# Varying an antibody Fv against a Burkholderia metal ABC transporter ATPase

An arginine lay between two aspartates along one β-strand of the target, a metal ABC transporter ATPase from Burkholderia. Around it, strands and loops bearing aromatic and charged side chains formed the site for an antibody Fv.

Target sequence: MGIWMQIAYFGFAGSTQLEAEASIHLMSLEQFSTHLAGCHLAIEAMDASTRQPRYDVRLDLIMRNGEFRPVPHMTGADPMDALERAFDLAERQLATTAGTGTHENRR

Starting design: VH: EVQLQQSGAELVRPGALVKLSCKASGFNLAFYYIHWVKQRPEQGLEWIGRILQVWKNLIYDPKFQGKASITADTSSNTAYLQLSSLTSEDTAVYYCARDFSDLDNYTFKYWGQGTSVTVSS VL: DIQMTQSPASLSVSVGETVTITCRASENIDDELAWYQQKQGKSPQLLVYAADELADGVPSRFSGSGSGTQYSLKINSLQSEDFGNYYCQHVGTYLSLTFGGGTKLEIK

In silico complex, binder last:
Amino acid sequence: MGIWMQIAYFGFAGSTQLEAEASIHLMSLEQFSTHLAGCHLAIEAMDASTRQPRYDVRLDLIMRNGEFRPVPHMTGADPMDALERAFDLAERQLATTAGTGTHENRR
Amino acid sequence: EVQLQQSGAELVRPGALVKLSCKASGFNLAFYYIHWVKQRPEQGLEWIGRILQVWKNLIYDPKFQGKASITADTSSNTAYLQLSSLTSEDTAVYYCARDFSDLDNYTFKYWGQGTSVTVSS
Amino acid sequence: DIQMTQSPASLSVSVGETVTITCRASENIDDELAWYQQKQGKSPQLLVYAADELADGVPSRFSGSGSGTQYSLKINSLQSEDFGNYYCQHVGTYLSLTFGGGTKLEIK
């Protein structure tokens, strides 16, 4: 059973490149499909006053039991990099919960 | 600078309805959980619920189902707490607080200054 | 439902002493615990997150420790500005958030 994703953009129109990259990163989470149903991905372009926008990426994981698990926000000048970091952290969080069930790797 | 500015004190009669506000500055309110917390003078902190407006994700503690209504308005960057059918047990200070975010493991880093609600006959 | 039992409920101590406040969870909470200080008439202020991480600007005389179901906040060499109320909080990832009952720290 596949994992679904919804994407929302604020302060810019998004791009097909961002959506393609998000889909590639979503595939890295397919190994958790027995517990993970999908995710919500929200991306905001910030700092409109500076002409050098920064991006804020919010990723929320939707579990099949109805729980959702927020991933800490990732920010930066490159939305592709922030997107990658968000999905990397999501994968680590899911692996910790699925593997041990008792210990989280915190930084 | 991240700030949460709450509305002023309320003196209201039993059975009335009150709507408290929490205006965010320095961040987009829709992208963070906004929590509401109740504190009665003789008691500790009670979590009322939270909202994540970007996805309209809204959760209440069961004790506040039917008593509290949490909303947010993205255009004004403001969250609201509405309390209905007020009784003396609703006399408290009400705080808003921002979302667990970043690598801080879901803590309330930012708090509003609180709004005092007094329900008197 | 995860219950948080905080002790002691109140404590009367002198400046310079070391105090420990404890918080017990009804089940393993995997270090998902925060500590807050609240002075009279003020909003709560974050002291510790992730059980043992000190929040920015918090003096090093504060420390958090513990794991599983048992957690502690320690204040070394108590200062006069440290008197007030202290709360632990389970900061779970999904449904509800639970505060401990609080500890009132008073000057002797």
């Amino acid at each position: 059973m596949g994992i679904w994703m919804q994407i929302a953009y604020f302060g810019f129109a998004g791009s097909t490149q961002l959506e393609a990259e998000a889909s590639i990163h979503l595939m890295s989470l397919e190994q958790f499909s027995t517990h993970l149903a999908g995710c919500h991905l929200a991306i905001e372009a910030m700092d409109a006053s500076t002409r050098q926008p920064r991006y804020d990426v919010r990723l929320d994981l939707i579990m099949r039991n109805g729980e959702f698990r927020p991933v800490p926000h990732m920010t930066g000048a490159d939305p592709m990099d922030a997107l990658e970091r968000a999905f990397d952290l999501a994968e680590r969080q899911l692996a910790t919960t699925a593997g041990t069930g008792t210990h989280e790797n915190r930084r | 600078e991240v700030q949460l500015q709450q509305s002023g004190a309320e003196l209201v009669r039993p059975g009335a309805l009150v709507k408290l506000s929490c205006k965010a500055s320095g961040f987009n309110l829709a992208f963070y959980y906004i929590h509401w917390v109740k504190q009665r003078p003789e008691q500790g902190l009670e979590w009322i619920g939270r909202i994540l407006q970007v996805w309209k994700n809204l959760i209440y503690d069961p004790k506040f189902q039917g008593k509290a209504s949490i909303t947010a308005d993205t255009s004004s960057n403001t969250a609201y707490l509405q309390l209905s059918s007020l009784t003396s047990e609703d006399t408290a200070v009400y705080y808003c607080a921002r979302d667990f975010s970043d690598l801080d493991n879901y803590t309330f880093k930012y708090w509003g200054q609180g709004t005092s609600v007094t329900v008197s006959s | 439902d995860i219950q948080m039992t905080q002790s002691p409920a109140s404590l009367s101590v002198s400046v310079g002493e070391t105090v420990t406040i404890t918080c017990r969870a009804s089940e393993n909470i995997d270090d998902e615990l925060a500590w807050y200080q609240q002075k009279q008439g003020k909003s709560p202020q974050l002291l510790v997150y992730a059980a043992d991480e000190l929040a920015d600007g918090v003096p090093s005389r504060f420390s958090g420790s513990g794991s599983g179901t048992q957690y502690s906040l320690k204040i070394n060499s108590l200062q006069s500005e440290d008197f007030g109320n202290y709360y632990c909080q389970h900061v779970g990832t999904y449904l509800s958030l639970t505060f401990g009952g609080g500890t009132k720290l008073e000057i002797k």

All structures and binding effects described here were computed, and however plausible, none was measured. Binder residues are labelled heavy or light and numbered sequentially along each chain, without an antibody numbering scheme.

## 1. Heavy Trp55→Tyr and heavy Leu103→Lys

Heavy Trp55, in CDR-H2, lay across target Gln6, Ile7, Ala8, His40, Leu41 and Ala42. Heavy Leu103, in CDR-H3, only grazed target Pro72. When assessed for binding, the variant was predicted to bind less strongly than the starting design, which remained the running best.

The tyrosine rested on target His40 and Ala42 and hydrogen-bonded to the backbone of Leu41 and Ala42, but no longer covered Gln6 through Ala8. The lysine stayed peripheral, and light Asp30 lost its packing against target Thr102. The smaller ring may have spanned too little of the sheet, though its effect was not isolated.

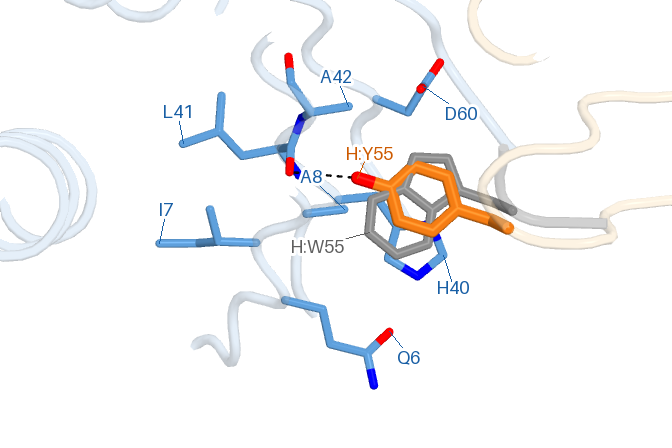
Heavy Trp55→Tyr beside target Gln6, Ala8, His40 and Ala42, with the old side chain gray, the new one orange and target residues blue. These views use one predicted model apiece and draw its polar contacts as dashes; the description keeps to bonds found in a majority of the models.

## 2. Heavy Leu52→Ile and heavy Asn57→Ile

In CDR-H2, heavy Leu52 leaned on target Arg58, and heavy Asn57 on target Phe68. With both substitutions, the binder's affinity was expected to fall sharply, and neither was kept.

The variant could not be placed reliably on the target. Branching close to the backbone may have crowded the loop, but there were no contacts to check this against.

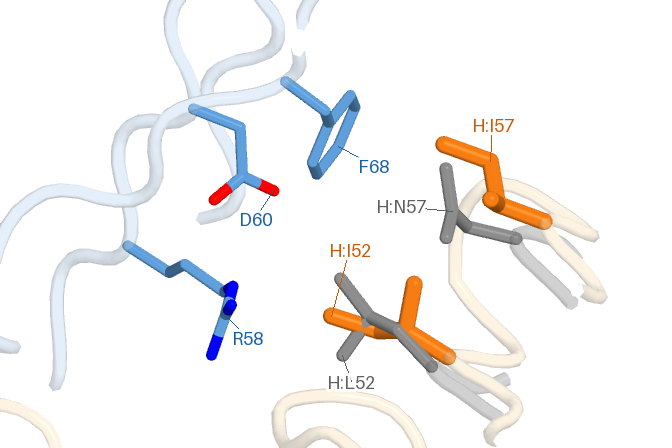
Heavy Leu52→Ile and Asn57→Ile with target Arg58, Asp60 and Phe68.

## 3. Heavy Tyr32→Thr and light Tyr94→His

Heavy Tyr32, in CDR-H1, hydrogen-bonded to target Asp56 and lay against His73. Light Tyr94, in CDR-L3, contacted target Glu67. The changes seemed to hurt predicted binding badly and were dropped.

No dependable binding arrangement emerged. Threonine kept a hydroxyl but probably lacked the reach to replace tyrosine's, and the histidine's share of the loss was unknown.

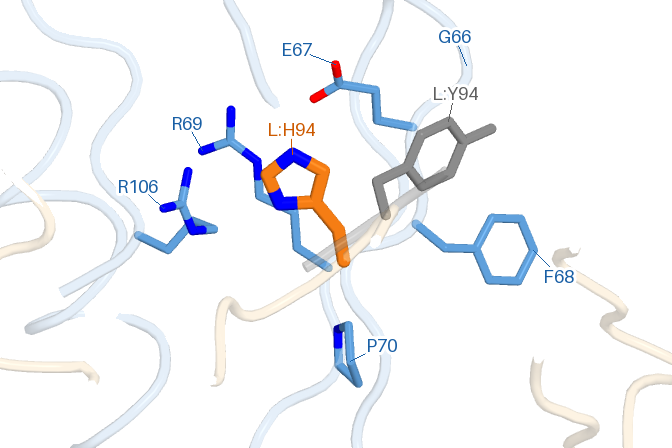
Light Tyr94→His with the target stretch from Gly66 to Pro70, and Arg106.

## 4. Heavy Tyr32→Gln and light Tyr94→Arg

The same tyrosines were replaced, the heavy one at target Asp56 and His73 and the light one at Glu67. Modeling suggested that the binder lost affinity, so the running best stood.

The binder shifted. The glutamine only brushed target Asp56, Arg58 and His73, and the arginine found no lasting partner. Heavy Ser101 and light Leu95 gained packing on target His73 and Glu67, respectively, while heavy Phe31 lost its backbone hydrogen bond to His73 and heavy Trp55 left Ala42. Flexible polar chains apparently replaced the rings poorly.

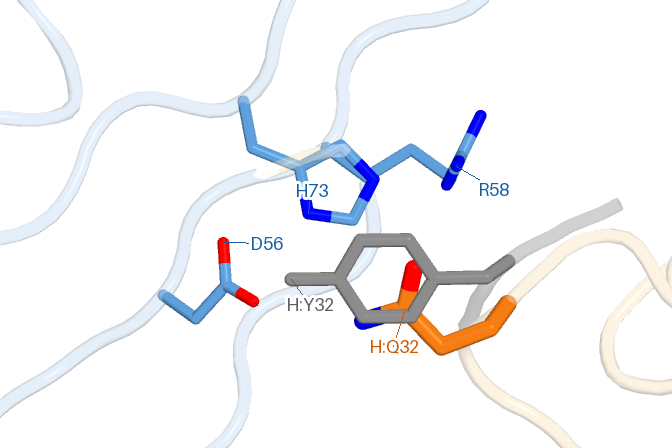
Heavy Tyr32→Gln with target Asp56, Arg58 and His73.

## 5. Light Glu53→Tyr and light Tyr94→Asp

Light Glu53, in CDR-L2, scarcely reached target Arg107, while light Tyr94 rested on target Glu67. On assessment, the variant was predicted to bind more strongly than the running best, and both substitutions were carried forward.

The new tyrosine hydrogen-bonded to the backbone of target Arg106, and the aspartate to that of Phe68. Light Thr93 gained a hydrogen bond to target Glu67, although heavy Phe31 stopped packing against His73. The added polar contacts plausibly explained the gain, which could not be assigned to either substitution alone.

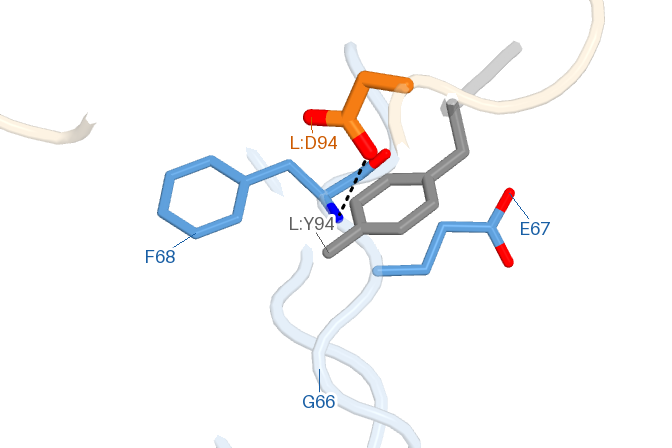
Light Tyr94→Asp with target Gly66, Glu67 and Phe68.

## 6. Heavy Phe31→Ala and heavy Asp99→Asn

Heavy Phe31, in CDR-H1, nestled against target Phe10, Ala42, Ile43 and Glu44, with its backbone hydrogen-bonded to Arg58. Heavy Asp99, in CDR-H3, formed a salt bridge with that arginine. Affinity was expected to drop steeply if the binder carried this pair, and it was discarded.

The modeled complex was too uncertain to interpret. Removing the ring's nonpolar bulk, neutralizing the arginine's partner, or both could have been responsible.

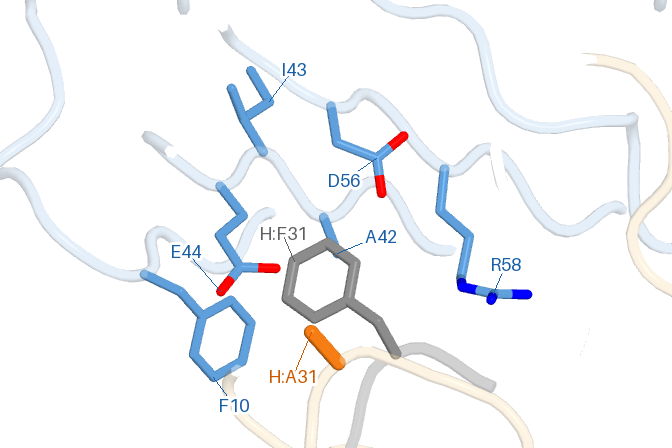
Heavy Phe31→Ala with target Phe10, Ala42, Glu44 and Arg58.

## 7. Light Asp30→Asn and light Leu95→Gly

Light Asp30, in CDR-L1, skimmed target Gly101, Thr102 and Arg106, and light Leu95, in CDR-L3, pressed on Glu67. These changes appeared to do great harm to computed binding and were not retained.

Neither new residue held a contact. Heavy Phe31 gained packing on target Asp56 and His73 but lost its hydrogen bond to Arg58. Heavy Asp104 left target Pro72, and light Glu32 lost its hydrogen bond to target His103. Glycine may have loosened CDR-L3, with effects spreading across the interface.

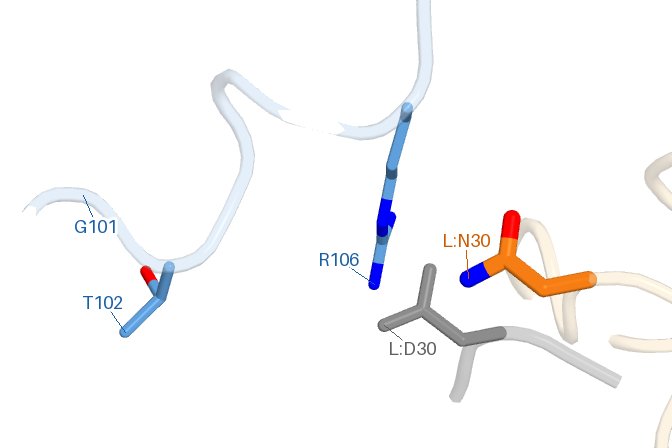
Light Asp30→Asn with target Gly101, Thr102 and Arg106.

## 8. Heavy Asn57→Trp and light Asp31→Tyr

Heavy Asn57 sat against target Phe68, and light Asp31, in CDR-L1, lightly touched target Arg106. Modeling indicated a loss of affinity upon these substitutions, leaving the running best unchanged.

The tryptophan spread over target His40, Asp60, Ile62 and Phe68, while the tyrosine merely grazed His103. Heavy Phe31 regained target His73, but light Glu32 lost its hydrogen bond to His103. Covering the charged Asp60 with a large ring may have cost more than the wider packing returned.

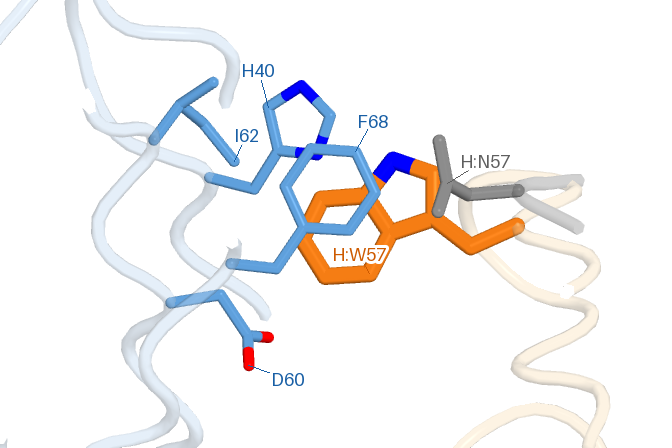
Heavy Asn57→Trp with target His40, Asp60, Ile62 and Phe68.

## 9. Heavy Phe31→Arg and heavy Trp55→Phe

Heavy Phe31 covered the patch around target Phe10 and Ala42, and heavy Trp55 the adjoining one around Ala8 and His40. Evaluated for binding, the variant was predicted to hold far less strongly than the running best and was set aside.

Its position on the target was unresolved. The arginine would have brought positive charge near target Arg58, and phenylalanine offered less surface than tryptophan, so either could have contributed.

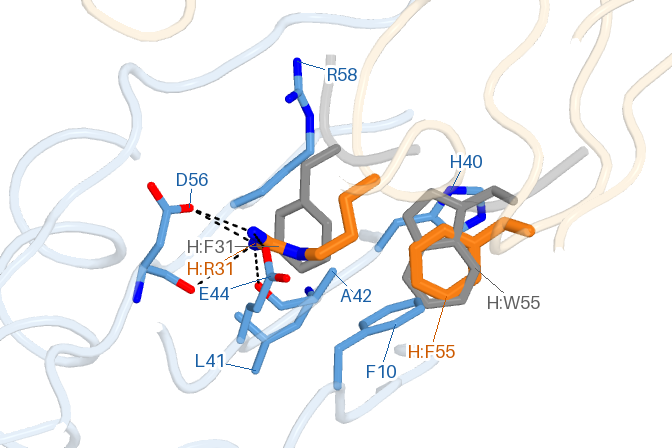
Heavy Phe31→Arg and Trp55→Phe with target Phe10, His40, Ala42 and Arg58.

## 10. Heavy Phe31→Arg and heavy Asn57→Asp

Heavy Phe31 was again removed from the target's Phe10 patch, this time along with heavy Asn57, the neighbor of target Phe68. With these substitutions, affinity was expected to fall a long way, and the running best stayed.

Again there was no trustworthy complex. A repeated loss with heavy Trp55 intact cast more suspicion on the arginine, although the aspartate could also have been repelled by nearby target Asp60.

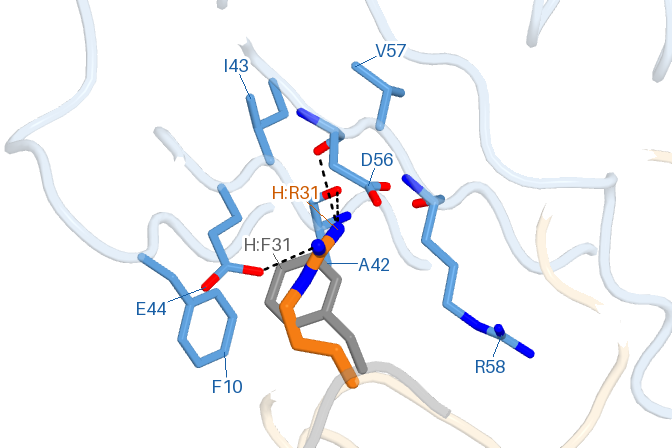
Heavy Phe31→Arg with target Phe10, Glu44, Asp56 and Arg58.

## 11. Heavy Tyr33→Phe and heavy Trp55→Ser

Heavy Tyr33, in CDR-H1, lay along target Arg58 and hydrogen-bonded to Asp60. Heavy Trp55 bridged the target strands bearing Ala8 and His40. The pair seemed to damage predicted binding severely and was dropped.

No reliable placement was found. Phenylalanine lacked the bonding hydroxyl, and serine was probably much too small to cover the tryptophan's patch.

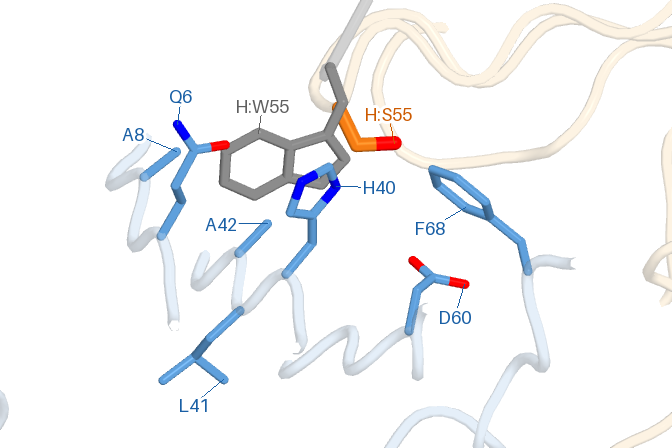
Heavy Trp55→Ser, with the variant laid onto the earlier design's pose, near target Gln6, Ala8, His40 and Ala42.

## 12. Heavy Asn57→Glu and heavy Asp102→Val

Heavy Asn57 contacted target Phe68, while heavy Asp102, in CDR-H3, just reached target Pro72 and Asn105. Modeling suggested that affinity declined, and the variant was not kept.

The glutamate stayed against target Phe68, joined by heavy Tyr33, while the valine made no persistent contact. Light Thr93 lost its hydrogen bond to target Glu67. Negative charge may have been unwelcome in this acidic neighborhood, but the contacts did not settle the cause.

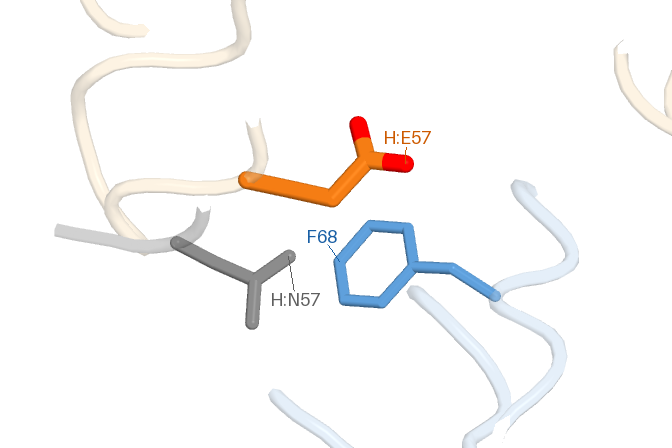
Heavy Asn57→Glu with target Phe68.

## 13. Heavy Asp102→Arg and heavy Leu103→Met

Both CDR-H3 residues lay at the fringe of target Pro72 and Asn105, and the leucine also brushed Val71. When binding was assessed, the variant was computed to be much weaker than the running best and was rejected.

Both replacements remained marginal, near target Pro72 and Arg106, with the arginine also approaching Arg107. Light Asp31 gained packing on target His103, but light Glu32 lost its hydrogen bond there, and heavy Asp104 left Pro72. Turning an acid into a base beside target arginines plausibly introduced repulsion.

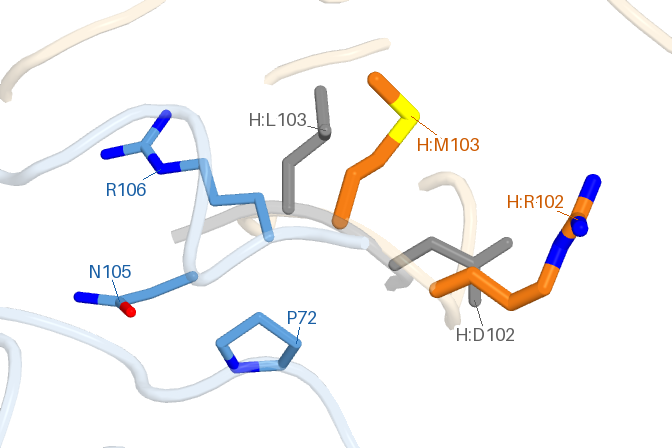
Heavy Asp102→Arg and Leu103→Met with target Pro72, Asn105 and Arg106.

## 14. Heavy Phe31→Met and light Glu32→Tyr

Heavy Phe31 contacted target Phe10, Ala42, Ile43 and Glu44. Light Glu32, in CDR-L1, hydrogen-bonded to target His103 and lay against it and Arg106. With this pair, the binder's affinity was expected to rise, and the variant became the running best.

The methionine fitted against target Phe10, Ala42, Glu44 and Asp56 and kept the backbone hydrogen bond to Arg58. The tyrosine preserved both bonding and packing with target His103. Heavy Ala30 gained contact with target Phe10, while heavy Trp55 lost Ala42. Methionine probably supplied nonpolar bulk in a more adaptable shape, though the gain could equally have come from the tyrosine.

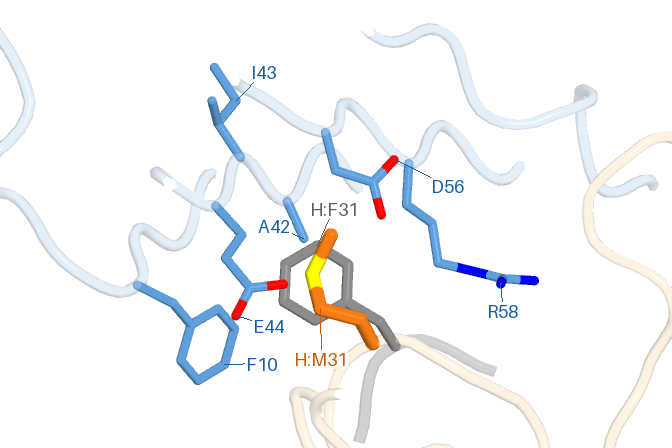
Heavy Phe31→Met with target Phe10, Ala42, Glu44, Asp56 and Arg58.

## 15. Heavy Asn57→His and heavy Phe108→Met

Heavy Asn57 rested on target Phe68, whereas heavy Phe108, in CDR-H3, had no stable contact with the target. The changes seemed to help predicted binding, and both were kept.

The histidine stayed on target Phe68, and the methionine remained out of steady contact. Heavy Asp104 gained a salt bridge with target Arg106, light Asp31 settled against His103, and light Asp94 against Glu67. Heavy Tyr33 lost its hydrogen bond to target Asp60. A compact polar ring may have suited Phe68, or the methionine may have repositioned CDR-H3. The direct contacts did not distinguish these explanations.

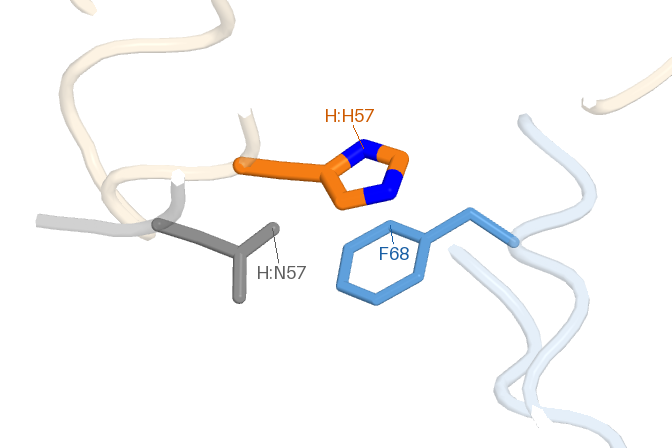
Heavy Asn57→His with target Phe68.

## The resulting design

Variant 15 was the overall best, predicted to bind far more strongly than the starting design, with a confidently modeled interface. It carried heavy Phe31→Met, Asn57→His and Phe108→Met, together with light Glu32→Tyr, Glu53→Tyr and Tyr94→Asp.

Final design: VH: EVQLQQSGAELVRPGALVKLSCKASGFNLAMYYIHWVKQRPEQGLEWIGRILQVWKHLIYDPKFQGKASITADTSSNTAYLQLSSLTSEDTAVYYCARDFSDLDNYTMKYWGQGTSVTVSS VL: DIQMTQSPASLSVSVGETVTITCRASENIDDYLAWYQQKQGKSPQLLVYAADYLADGVPSRFSGSGSGTQYSLKINSLQSEDFGNYYCQHVGTDLSLTFGGGTKLEIK

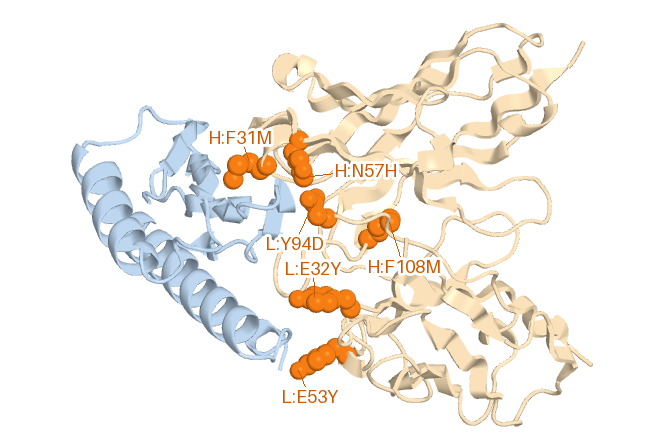
The whole final complex, with the target pale blue, the binder pale orange and side chains that differ from the start as orange spheres.

## What this target wanted from a binder

Because substitutions came in pairs, preferences at single positions remained inferences. On the target's strands, the predictions favored a sizeable nonpolar residue at heavy 31, methionine or phenylalanine, against Phe10 and Ala42, and tryptophan at heavy 55 across Gln6 to Ala8 and His40. They favored keeping heavy Tyr32 at target Asp56 and His73, and heavy Tyr33, Leu52 and Asp99 around target Arg58.

Near target Glu67 and Phe68, the favored residues were compact and polar: histidine or asparagine at heavy 57, threonine at light 93 and aspartate at light 94. At the target's basic end, the best model paired heavy Asp104 with Arg106 and light Asp52 with Arg107, while light Tyr32 and Tyr53 lay against those same arginines.

The predictions disfavored variants with alanine or arginine at heavy 31, smaller side chains at heavy 32 or 55, or isoleucine, tryptophan or an acid at heavy 57. They also argued against glycine at light 95 and against positive charge in CDR-H3 facing the target's terminal arginines.